# Designing a minibinder for Ostreococcus Vps28

The surface our binder covers is a mostly helical face of the vacuolar protein sorting-associated protein 28 homolog from Ostreococcus. It runs from a cluster of aromatic rings, across alanines and leucines, to several arginines and a short loop.

Here is the target: MSRRVELRRTAREKRAYDDFATLYALARALERLERAYVSSSVSANAYERACVDLMQKFKTLRSVLSDAVPDLDRFFETYGAHVPSARKRLASGVPATAEHRGSTARGTDAEQRAEARAVADATHCFIGVMDTVKLDMRAKDQVGPLLGDLLLALCRVSRLPSDFEGTKSVRRWLSRMDEMRASEAMDEEEARDFLYEIETAYSKFLAALA

And here is the 65-residue starting binder: MTEEELQALLKFFQLFFRYYVPSMGGSNFEIPVEEFEELIEKVDDPEIKEELKEDLRELVEEFQQ

Predicted complex (target, then binder):
Amino acid sequence: MSRRVELRRTAREKRAYDDFATLYALARALERLERAYVSSSVSANAYERACVDLMQKFKTLRSVLSDAVPDLDRFFETYGAHVPSARKRLASGVPATAEHRGSTARGTDAEQRAEARAVADATHCFIGVMDTVKLDMRAKDQVGPLLGDLLLALCRVSRLPSDFEGTKSVRRWLSRMDEMRASEAMDEEEARDFLYEIETAYSKFLAALA
Amino acid sequence: MTEEELQALLKFFQLFFRYYVPSMGGSNFEIPVEEFEELIEKVDDPEIKEELKEDLRELVEEFQQ
Repeated sequence: MSRRVELRRTAREKRAYDDFATLYALARALERLERAYVSSSVSANAYERACVDLMQKFKTLRSVLSDAVPDLDRFFETYGAHVPSARKRLASGVPATAEHRGSTARGTDAEQRAEARAVADATHCFIGVMDTVKLDMRAKDQVGPLLGDLLLALCRVSRLPSDFEGTKSVRRWLSRMDEMRASEAMDEEEARDFLYEIETAYSKFLAALA
Repeated sequence: MTEEELQALLKFFQLFFRYYVPSMGGSNFEIPVEEFEELIEKVDDPEIKEELKEDLRELVEEFQQ
């Protein structure tokens, strides 16, 4: 009777069942991730990375399966997938952490605006540090806070590589300034070296954004 | 959650679907409990791990009915 069911399946039919299993698994995994976030079992950062990854994979596979799965709600009903939190997440397109921050429904636009803000902030900090030293303001208590702000601004620019040379230079000069007394100032030669390295870091920062 | 944990979670539910779908279609397969348990042990999050154990238990019970 059905002793040879596998021998009657086409490669297309077998691939469709594997894709359905994957689509199902993405939704079920997302549901479990949502519950773990609510119970504080997973950190917000770990949750957000995994949530975005799962949602992107689901969206891609869903578009490939659009003819086979025209109605997602019917798919979930057919296979007994009770995934209310996952359905909400997939419909909104944003992770729970983004909703908590009051994100708009256009999460991609919000991410683009946040990156543009981070780039503008870093640019402002670079110019502030360089202008301060060009005005002959070379004391730790004049430059140190600005350099610290620059470091933080660079860390928010997600397009920069984690080993960006400009960030390393800023950290090195911050370490130097930690050794200084608050009113201690860089002498003329050290200030010239500082300015050269910060201007170089700024050029590399702009090049990394191209 | 590590990428290895996420992959184990996905493999668990891909395997779960395979046995759940045949049980709806009347397949006569035995549930590979050991394979499910190996996947569960790769998940470090204790709440997800416990929920997967419950999912497995429910699958086994439904197959026996």

The binder lays its first helix along the nonpolar stretch, while its third helix faces the arginines. Every complex we look at is a model, and every outcome is a prediction drawn from such models, not a measurement. Substitutions are always in the binder, and we compare each mutant with the baseline, the best design so far.

## Mutant 1

Leu10→Glu + Ile48→Val is predicted to impair binding. In the first helix, Leu10 rests against the target's Ala25, Leu26 and Leu54. Glutamate keeps only Leu26 of these, though it finds a salt bridge to target Lys57. In the third helix, the shorter valine hardly reaches target Ala36. The new ion pair apparently cannot repay the lost nonpolar contact.

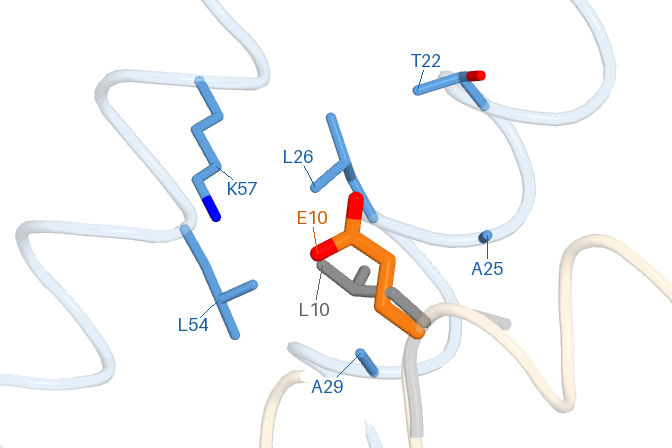
Leu10→Glu near target Ala25, Leu26, Leu54 and Lys57, with the old side chain gray, the new one orange and target residues blue. Here and below, any dashes link polar atoms that lie close in one sampled model; the discussion ignores those that don't recur across predictions.

## Mutant 2

Gln7→His + Leu9→Tyr + Gln14→Tyr + Asp55→Ser is predicted to destabilize the complex. Tyr9 moves from the target's Ala29 to its Arg32, and Tyr14 trades a hydrogen bond to target Thr22 for packing. Ser55 gives up salt bridges to target Arg28 and Arg32, while His7 loses only a marginal contact. The binder shifts, and its Leu6 and Leu10 lose packing, perhaps because the tyrosines need more room.

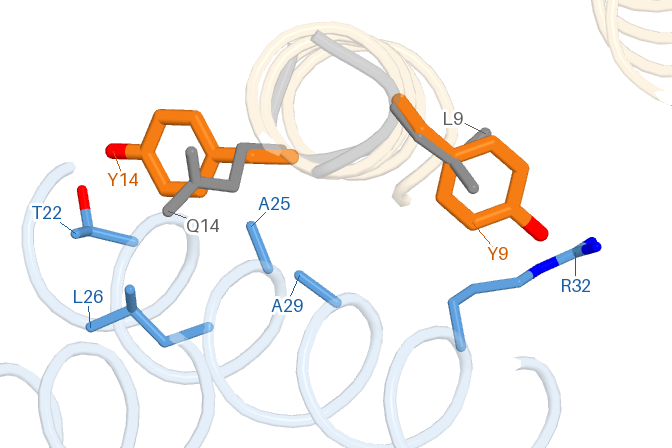
Gln14→Tyr and Leu9→Tyr near target Thr22, Ala25, Leu26, Ala29 and Arg32, with the old binder laid onto the new pose.

## Mutant 3

With Leu6→Val + Leu9→Gly + Met24→Ile + Glu47→Met, predicted binding suffers. Val6 still meets target Leu54, and position 24 stays peripheral. But glycine has no side chain to cover target Ala29, and it tends to loosen helices. Met47 lies against the target's Ala36, Ser39 and Ser41, without glutamate's hydrogen bond to Ser39. Either loss could matter.

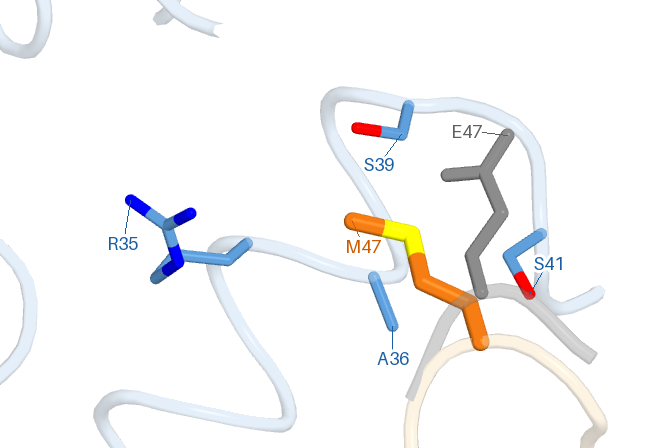
Glu47→Met beside target Arg35, Ala36, Ser39 and Ser41.

## Mutant 4

Pro22→Lys + Ser27→Glu is predicted to stabilize the complex, and it becomes our baseline. Neither position holds a steady contact with the target, before or after, so direct contacts do not explain the gain. Replacing proline may regularize the end of the first helix, where the binder's Val21 now reaches target Tyr17. The binder's Glu3 also comes close to the like-charged target Asp53.

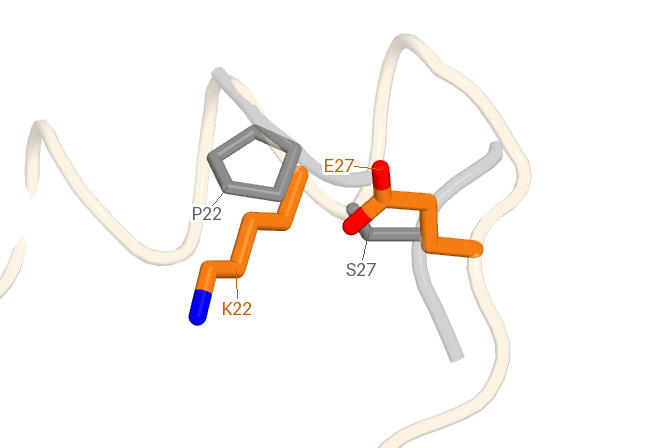
Pro22→Lys and Ser27→Glu, with no target residue near enough to draw.

## Mutant 5

Leu10→Tyr + Gly25→Asn is expected to impair binding. Tyrosine keeps the target's Ala25 and Leu26 and adds Thr22, but lets go of Leu54. Position 25 stays off the interface, while the binder's Asp45 loses its hydrogen bond to target Ser41. A flat, polar-tipped ring may fit this patch less well than leucine does.

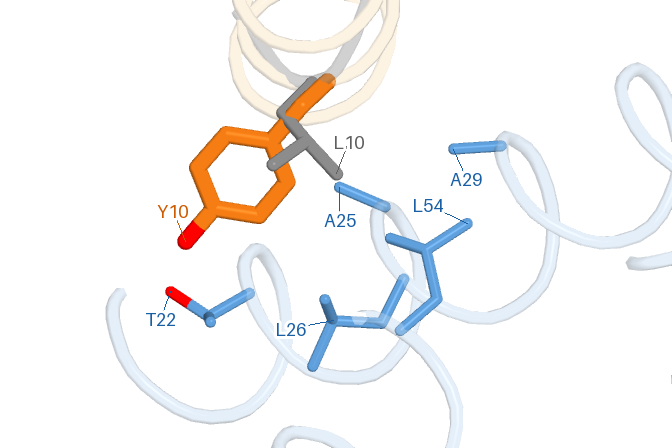
Leu10→Tyr among target Thr22, Ala25, Leu26, Ala29 and Leu54.

## Mutant 6

Gln14→Lys + Ile31→Leu leaves predicted binding about the same, so the baseline stands. Lysine lies against the target's Ala21 and Thr22, without glutamine's hydrogen bond to Thr22. Loop position 31 makes no lasting target contact either way. That hydrogen bond therefore looks dispensable, at least when a flexible side chain covers the spot.

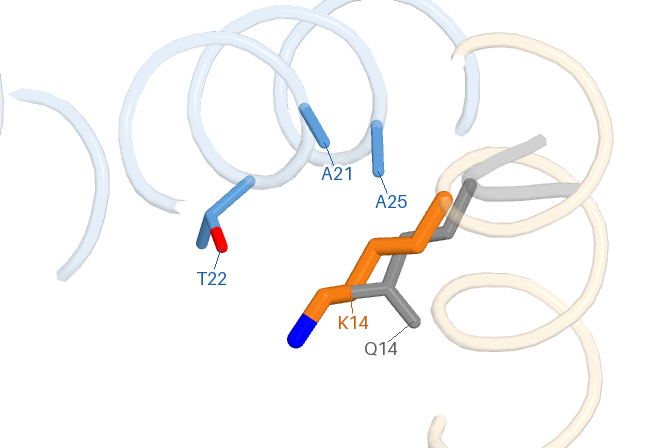
Gln14→Lys beside target Ala21, Thr22 and Ala25.

## Mutant 7

Phe16→Tyr + Tyr20→Leu + Val21→Trp + Asn28→Asp is predicted to improve binding, and we carry all four forward. Three sit in the first helix, facing the aromatic cluster. Tyr16 keeps the contact with target Tyr24, and Leu20 joins it there, leaving the target's Tyr79 and Gly80. Trp21 offers a much broader surface than valine to target Tyr17 and Tyr79. Asp28 sits in a loop, off the interface.

Elsewhere, the binder's Met24 gains target Tyr79, and its Leu6 gains target Ala50. Fuller coverage of the rings is a plausible explanation, but we cannot credit any single substitution.

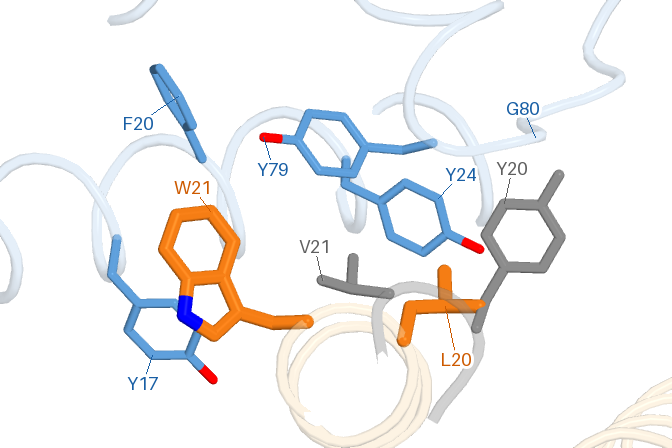
Val21→Trp and Tyr20→Leu near target Tyr17, Phe20, Tyr24, Tyr79 and Gly80.

## Mutant 8

Leu6→Val + Phe17→Leu is predicted to destabilize the complex severely. The binder's Phe17 nests among the target's Tyr17, Phe20, Ala21, Tyr24 and Tyr79, and leucine no longer reaches the first two. Val6 only grazes target Ala50 and Leu54. Both replacements are still hydrophobic, which suggests that size and shape matter too.

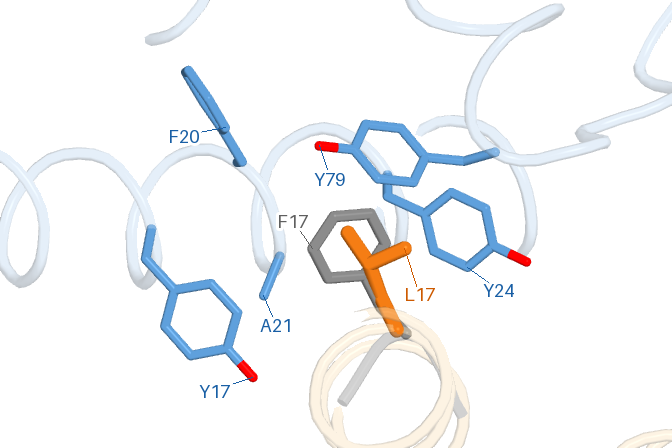
Phe17→Leu amid target Tyr17, Phe20, Ala21, Tyr24 and Tyr79.

## Mutant 9

For Met1→Asn + Tyr16→Met + Phe17→Ile + Asp55→His, we predict greatly impaired binding. The binder cannot be placed reliably, so we can reason only from the old contacts. Met1 contributes little in the baseline, but the other substitutions remove two rings from the aromatic cluster and the charge that pairs with target Arg28 and Arg32.

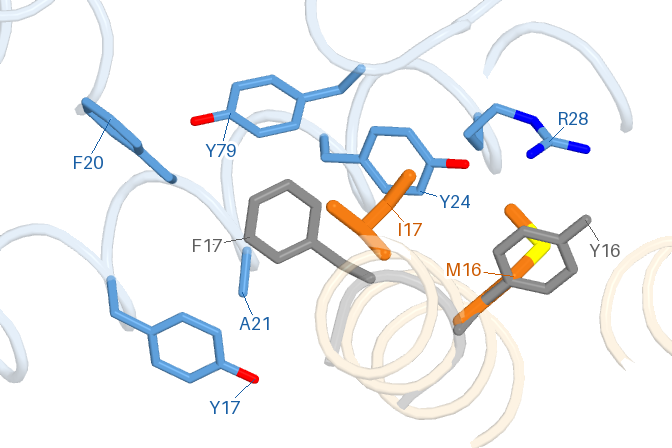
Phe17→Ile and Tyr16→Met near target Tyr17, Phe20, Tyr24 and Tyr79, with the mutant laid onto the baseline's pose.

## Mutant 10

Glu3→Met + Leu9→Lys + Asp45→Glu + Asp55→Val is predicted to destabilize the complex sharply. Met3 removes the like-charge pairing with target Asp53, which might be expected to help. However, Lys9 leaves target Ala29, the longer Glu45 loses the hydrogen bond to target Ser41, and Val55 cannot form salt bridges. The binder's Glu47 and Ile48 also lose contacts, so the third helix seems less well seated.

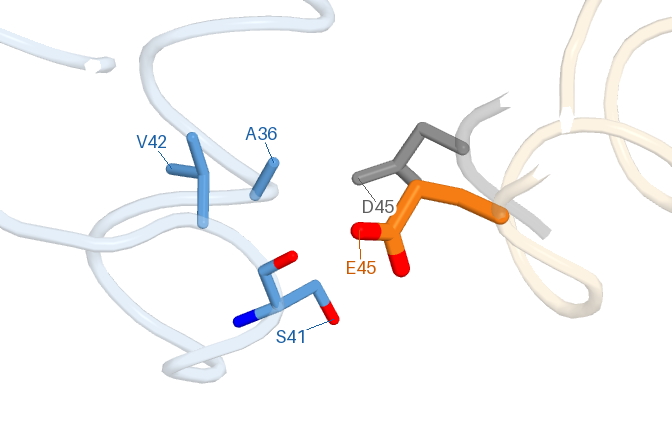
Asp45→Glu near target Ala36, Ser41 and Val42.

## Mutant 11

Phe17→Gln + Glu51→Val brings a steep fall in predicted binding. No trustworthy pose emerges. A polar amide replaces the ring at the center of the aromatic cluster, and valine replaces an acid that bridges to target Arg32 and Arg35. Both parts of the interface are probably harmed, in unknown proportion.

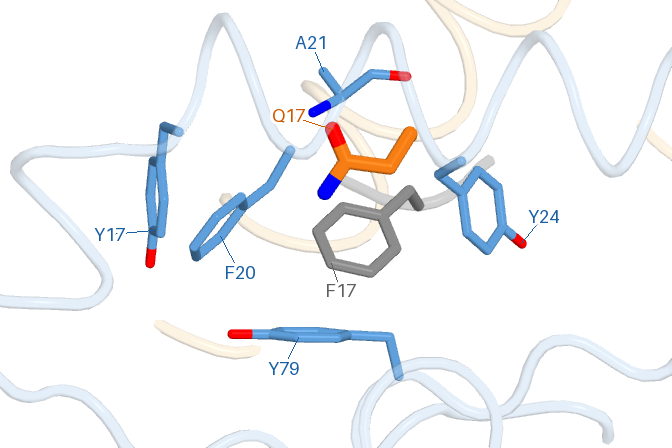
Phe17→Gln with target Tyr17, Phe20, Ala21, Tyr24 and Tyr79.

## Mutant 12

Leu9→Val + Gln14→Lys + Tyr16→Phe + Asp55→Ser is predicted to impair binding. Three substitutions preserve their contacts: Val9 with target Ala29, Lys14 with target Thr22, hydrogen bond included, and Phe16 with target Tyr24. Ser55, though, only brushes target Arg28 and Arg32. The missing salt bridges are the likeliest cause, although the binder's Leu6 and Phe13 also lose some packing.

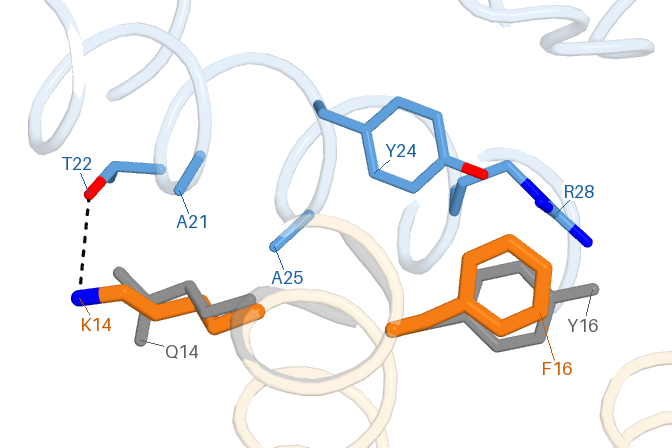
Gln14→Lys and Tyr16→Phe near target Ala21, Thr22, Tyr24, Ala25 and Arg28.

## Mutant 13

With Met1→Ala + Leu10→Ala + Glu51→Arg + Asp55→Phe, the modeled complex is strongly destabilized. Its pose is too uncertain to give us new contacts. Alanine is presumably too short to fill Leu10's place. Both acids facing the target's arginines are also gone, and Arg51 would set positive charge against positive charge.

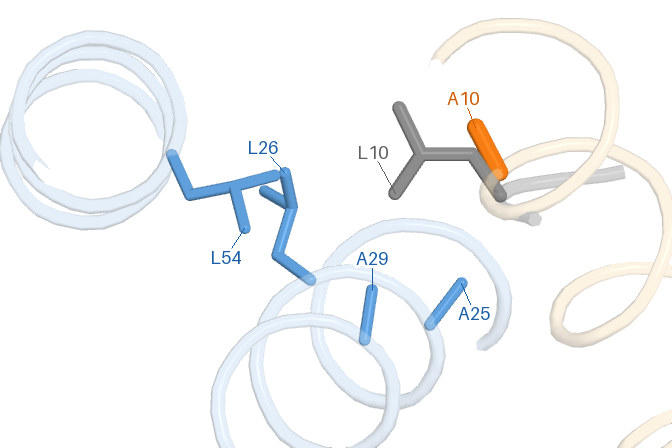
Leu10→Ala near target Ala25, Leu26, Ala29 and Leu54, with the mutant laid onto the baseline's pose.

## Mutant 14

Leu6→Ala + Phe13→Pro + Tyr16→Val + Asp45→Gln is predicted to destabilize the complex. The binder's Phe13 spans the target's Tyr24, Ala25, Arg28, Ala29 and Arg32. Proline misses the last two and may strain the helix. Ala6 loses target Ala50 and Leu54, Gln45 loses the hydrogen bond to target Ser41, and Val16 still touches target Tyr24. The cost is probably shared.

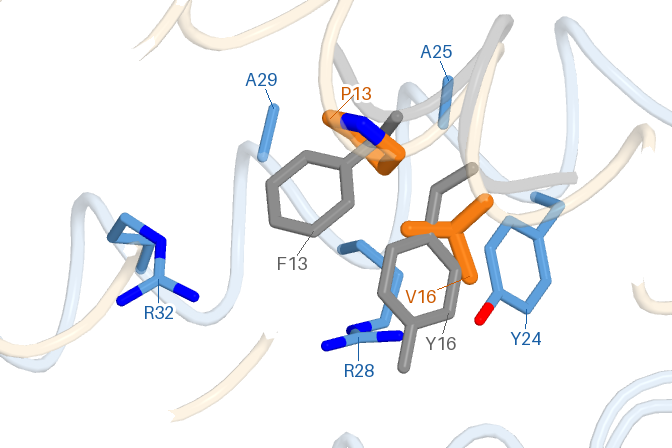
Phe13→Pro and Tyr16→Val along target Tyr24, Ala25, Arg28, Ala29 and Arg32.

## Mutant 15

Gln14→Met + Phe17→Val + Trp21→Met + Glu47→Pro is expected to impair binding heavily. Val17 keeps only target Ala21 and Tyr24, while Met21 keeps only target Tyr79. Met14 and Pro47 give up hydrogen bonds to the target's Thr22 and Ser39, respectively. The binder shifts, plausibly because the smaller side chains no longer anchor it among the rings.

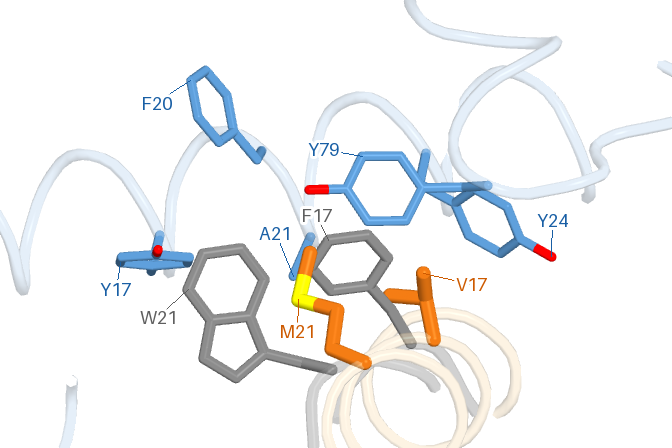
Phe17→Val and Trp21→Met near target Tyr17, Phe20, Ala21, Tyr24 and Tyr79.

## Mutant 16

For Gln14→Glu + Glu47→Gln + Glu51→Asp + Asp55→Gly, the prediction is impaired binding. Glu14 exchanges the hydrogen bond to target Thr22 for contact with target Ala25. Gln47 and Gly55 both lose hold of the target. Asp51 keeps its charge and still pairs with target Arg32, but no longer with target Arg35, suggesting that length counts as well.

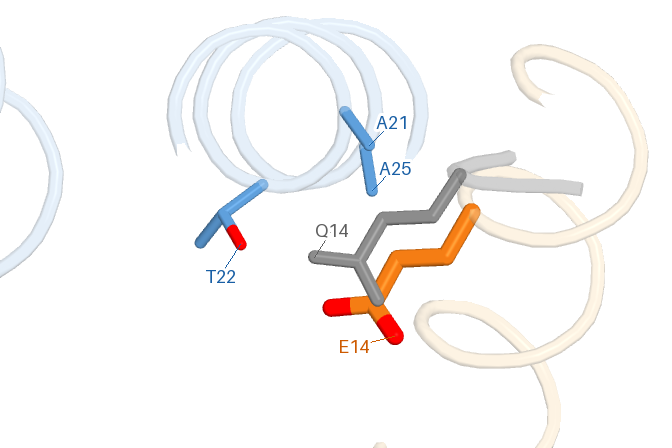
Gln14→Glu beside target Ala21, Thr22 and Ala25.

## What this target wants

The best design is mutant 7, which carries Phe16→Tyr + Tyr20→Leu + Val21→Trp + Pro22→Lys + Ser27→Glu + Asn28→Asp. It is predicted to bind far better than the starting binder, with a confidently modeled interface.

Its sequence is: MTEEELQALLKFFQLYFRYLWKSMGGEDFEIPVEEFEELIEKVDDPEIKEELKEDLRELVEEFQQ

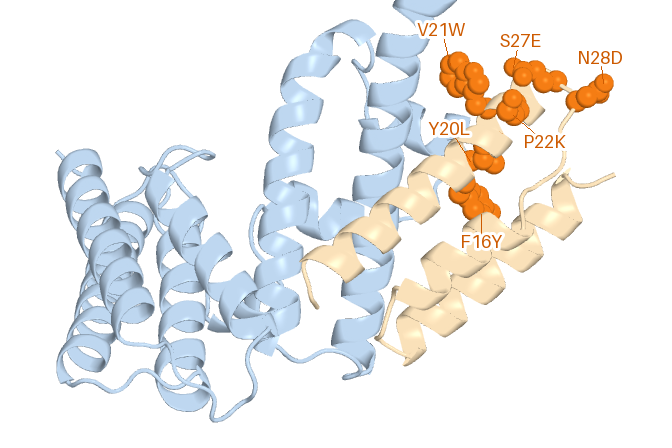
The final complex, with the target pale blue, the binder pale orange and side chains that differ from the start as orange spheres.

Every mutant combines substitutions, so our lessons about single positions are inferences. The predictions favor a broad hydrophobic face on the binder's first helix. Phe17 sits in the target's aromatic cluster, and every mutant that replaces it fares far worse. The binder's Tyr16, Leu20 and Trp21 cover the surrounding rings, and its Phe13, Leu6, Leu9 and Leu10 fill the neighboring stretch. Position 14 accepts glutamine or lysine.

On the third helix, the predictions favor acids: Glu51 and Asp55 for the target's Arg28, Arg32 and Arg35, and Glu47 for its Ser39. The binder's Ile48 covers target Ala36, and Asp45, in the preceding loop, hydrogen-bonds to target Ser41.

They disfavor shrinking the hydrophobic anchors, putting charge or tyrosine in place of the binder's Leu9 or Leu10, adding glycine or proline to the contacting helices, and removing or reversing the negative charges that face the arginines.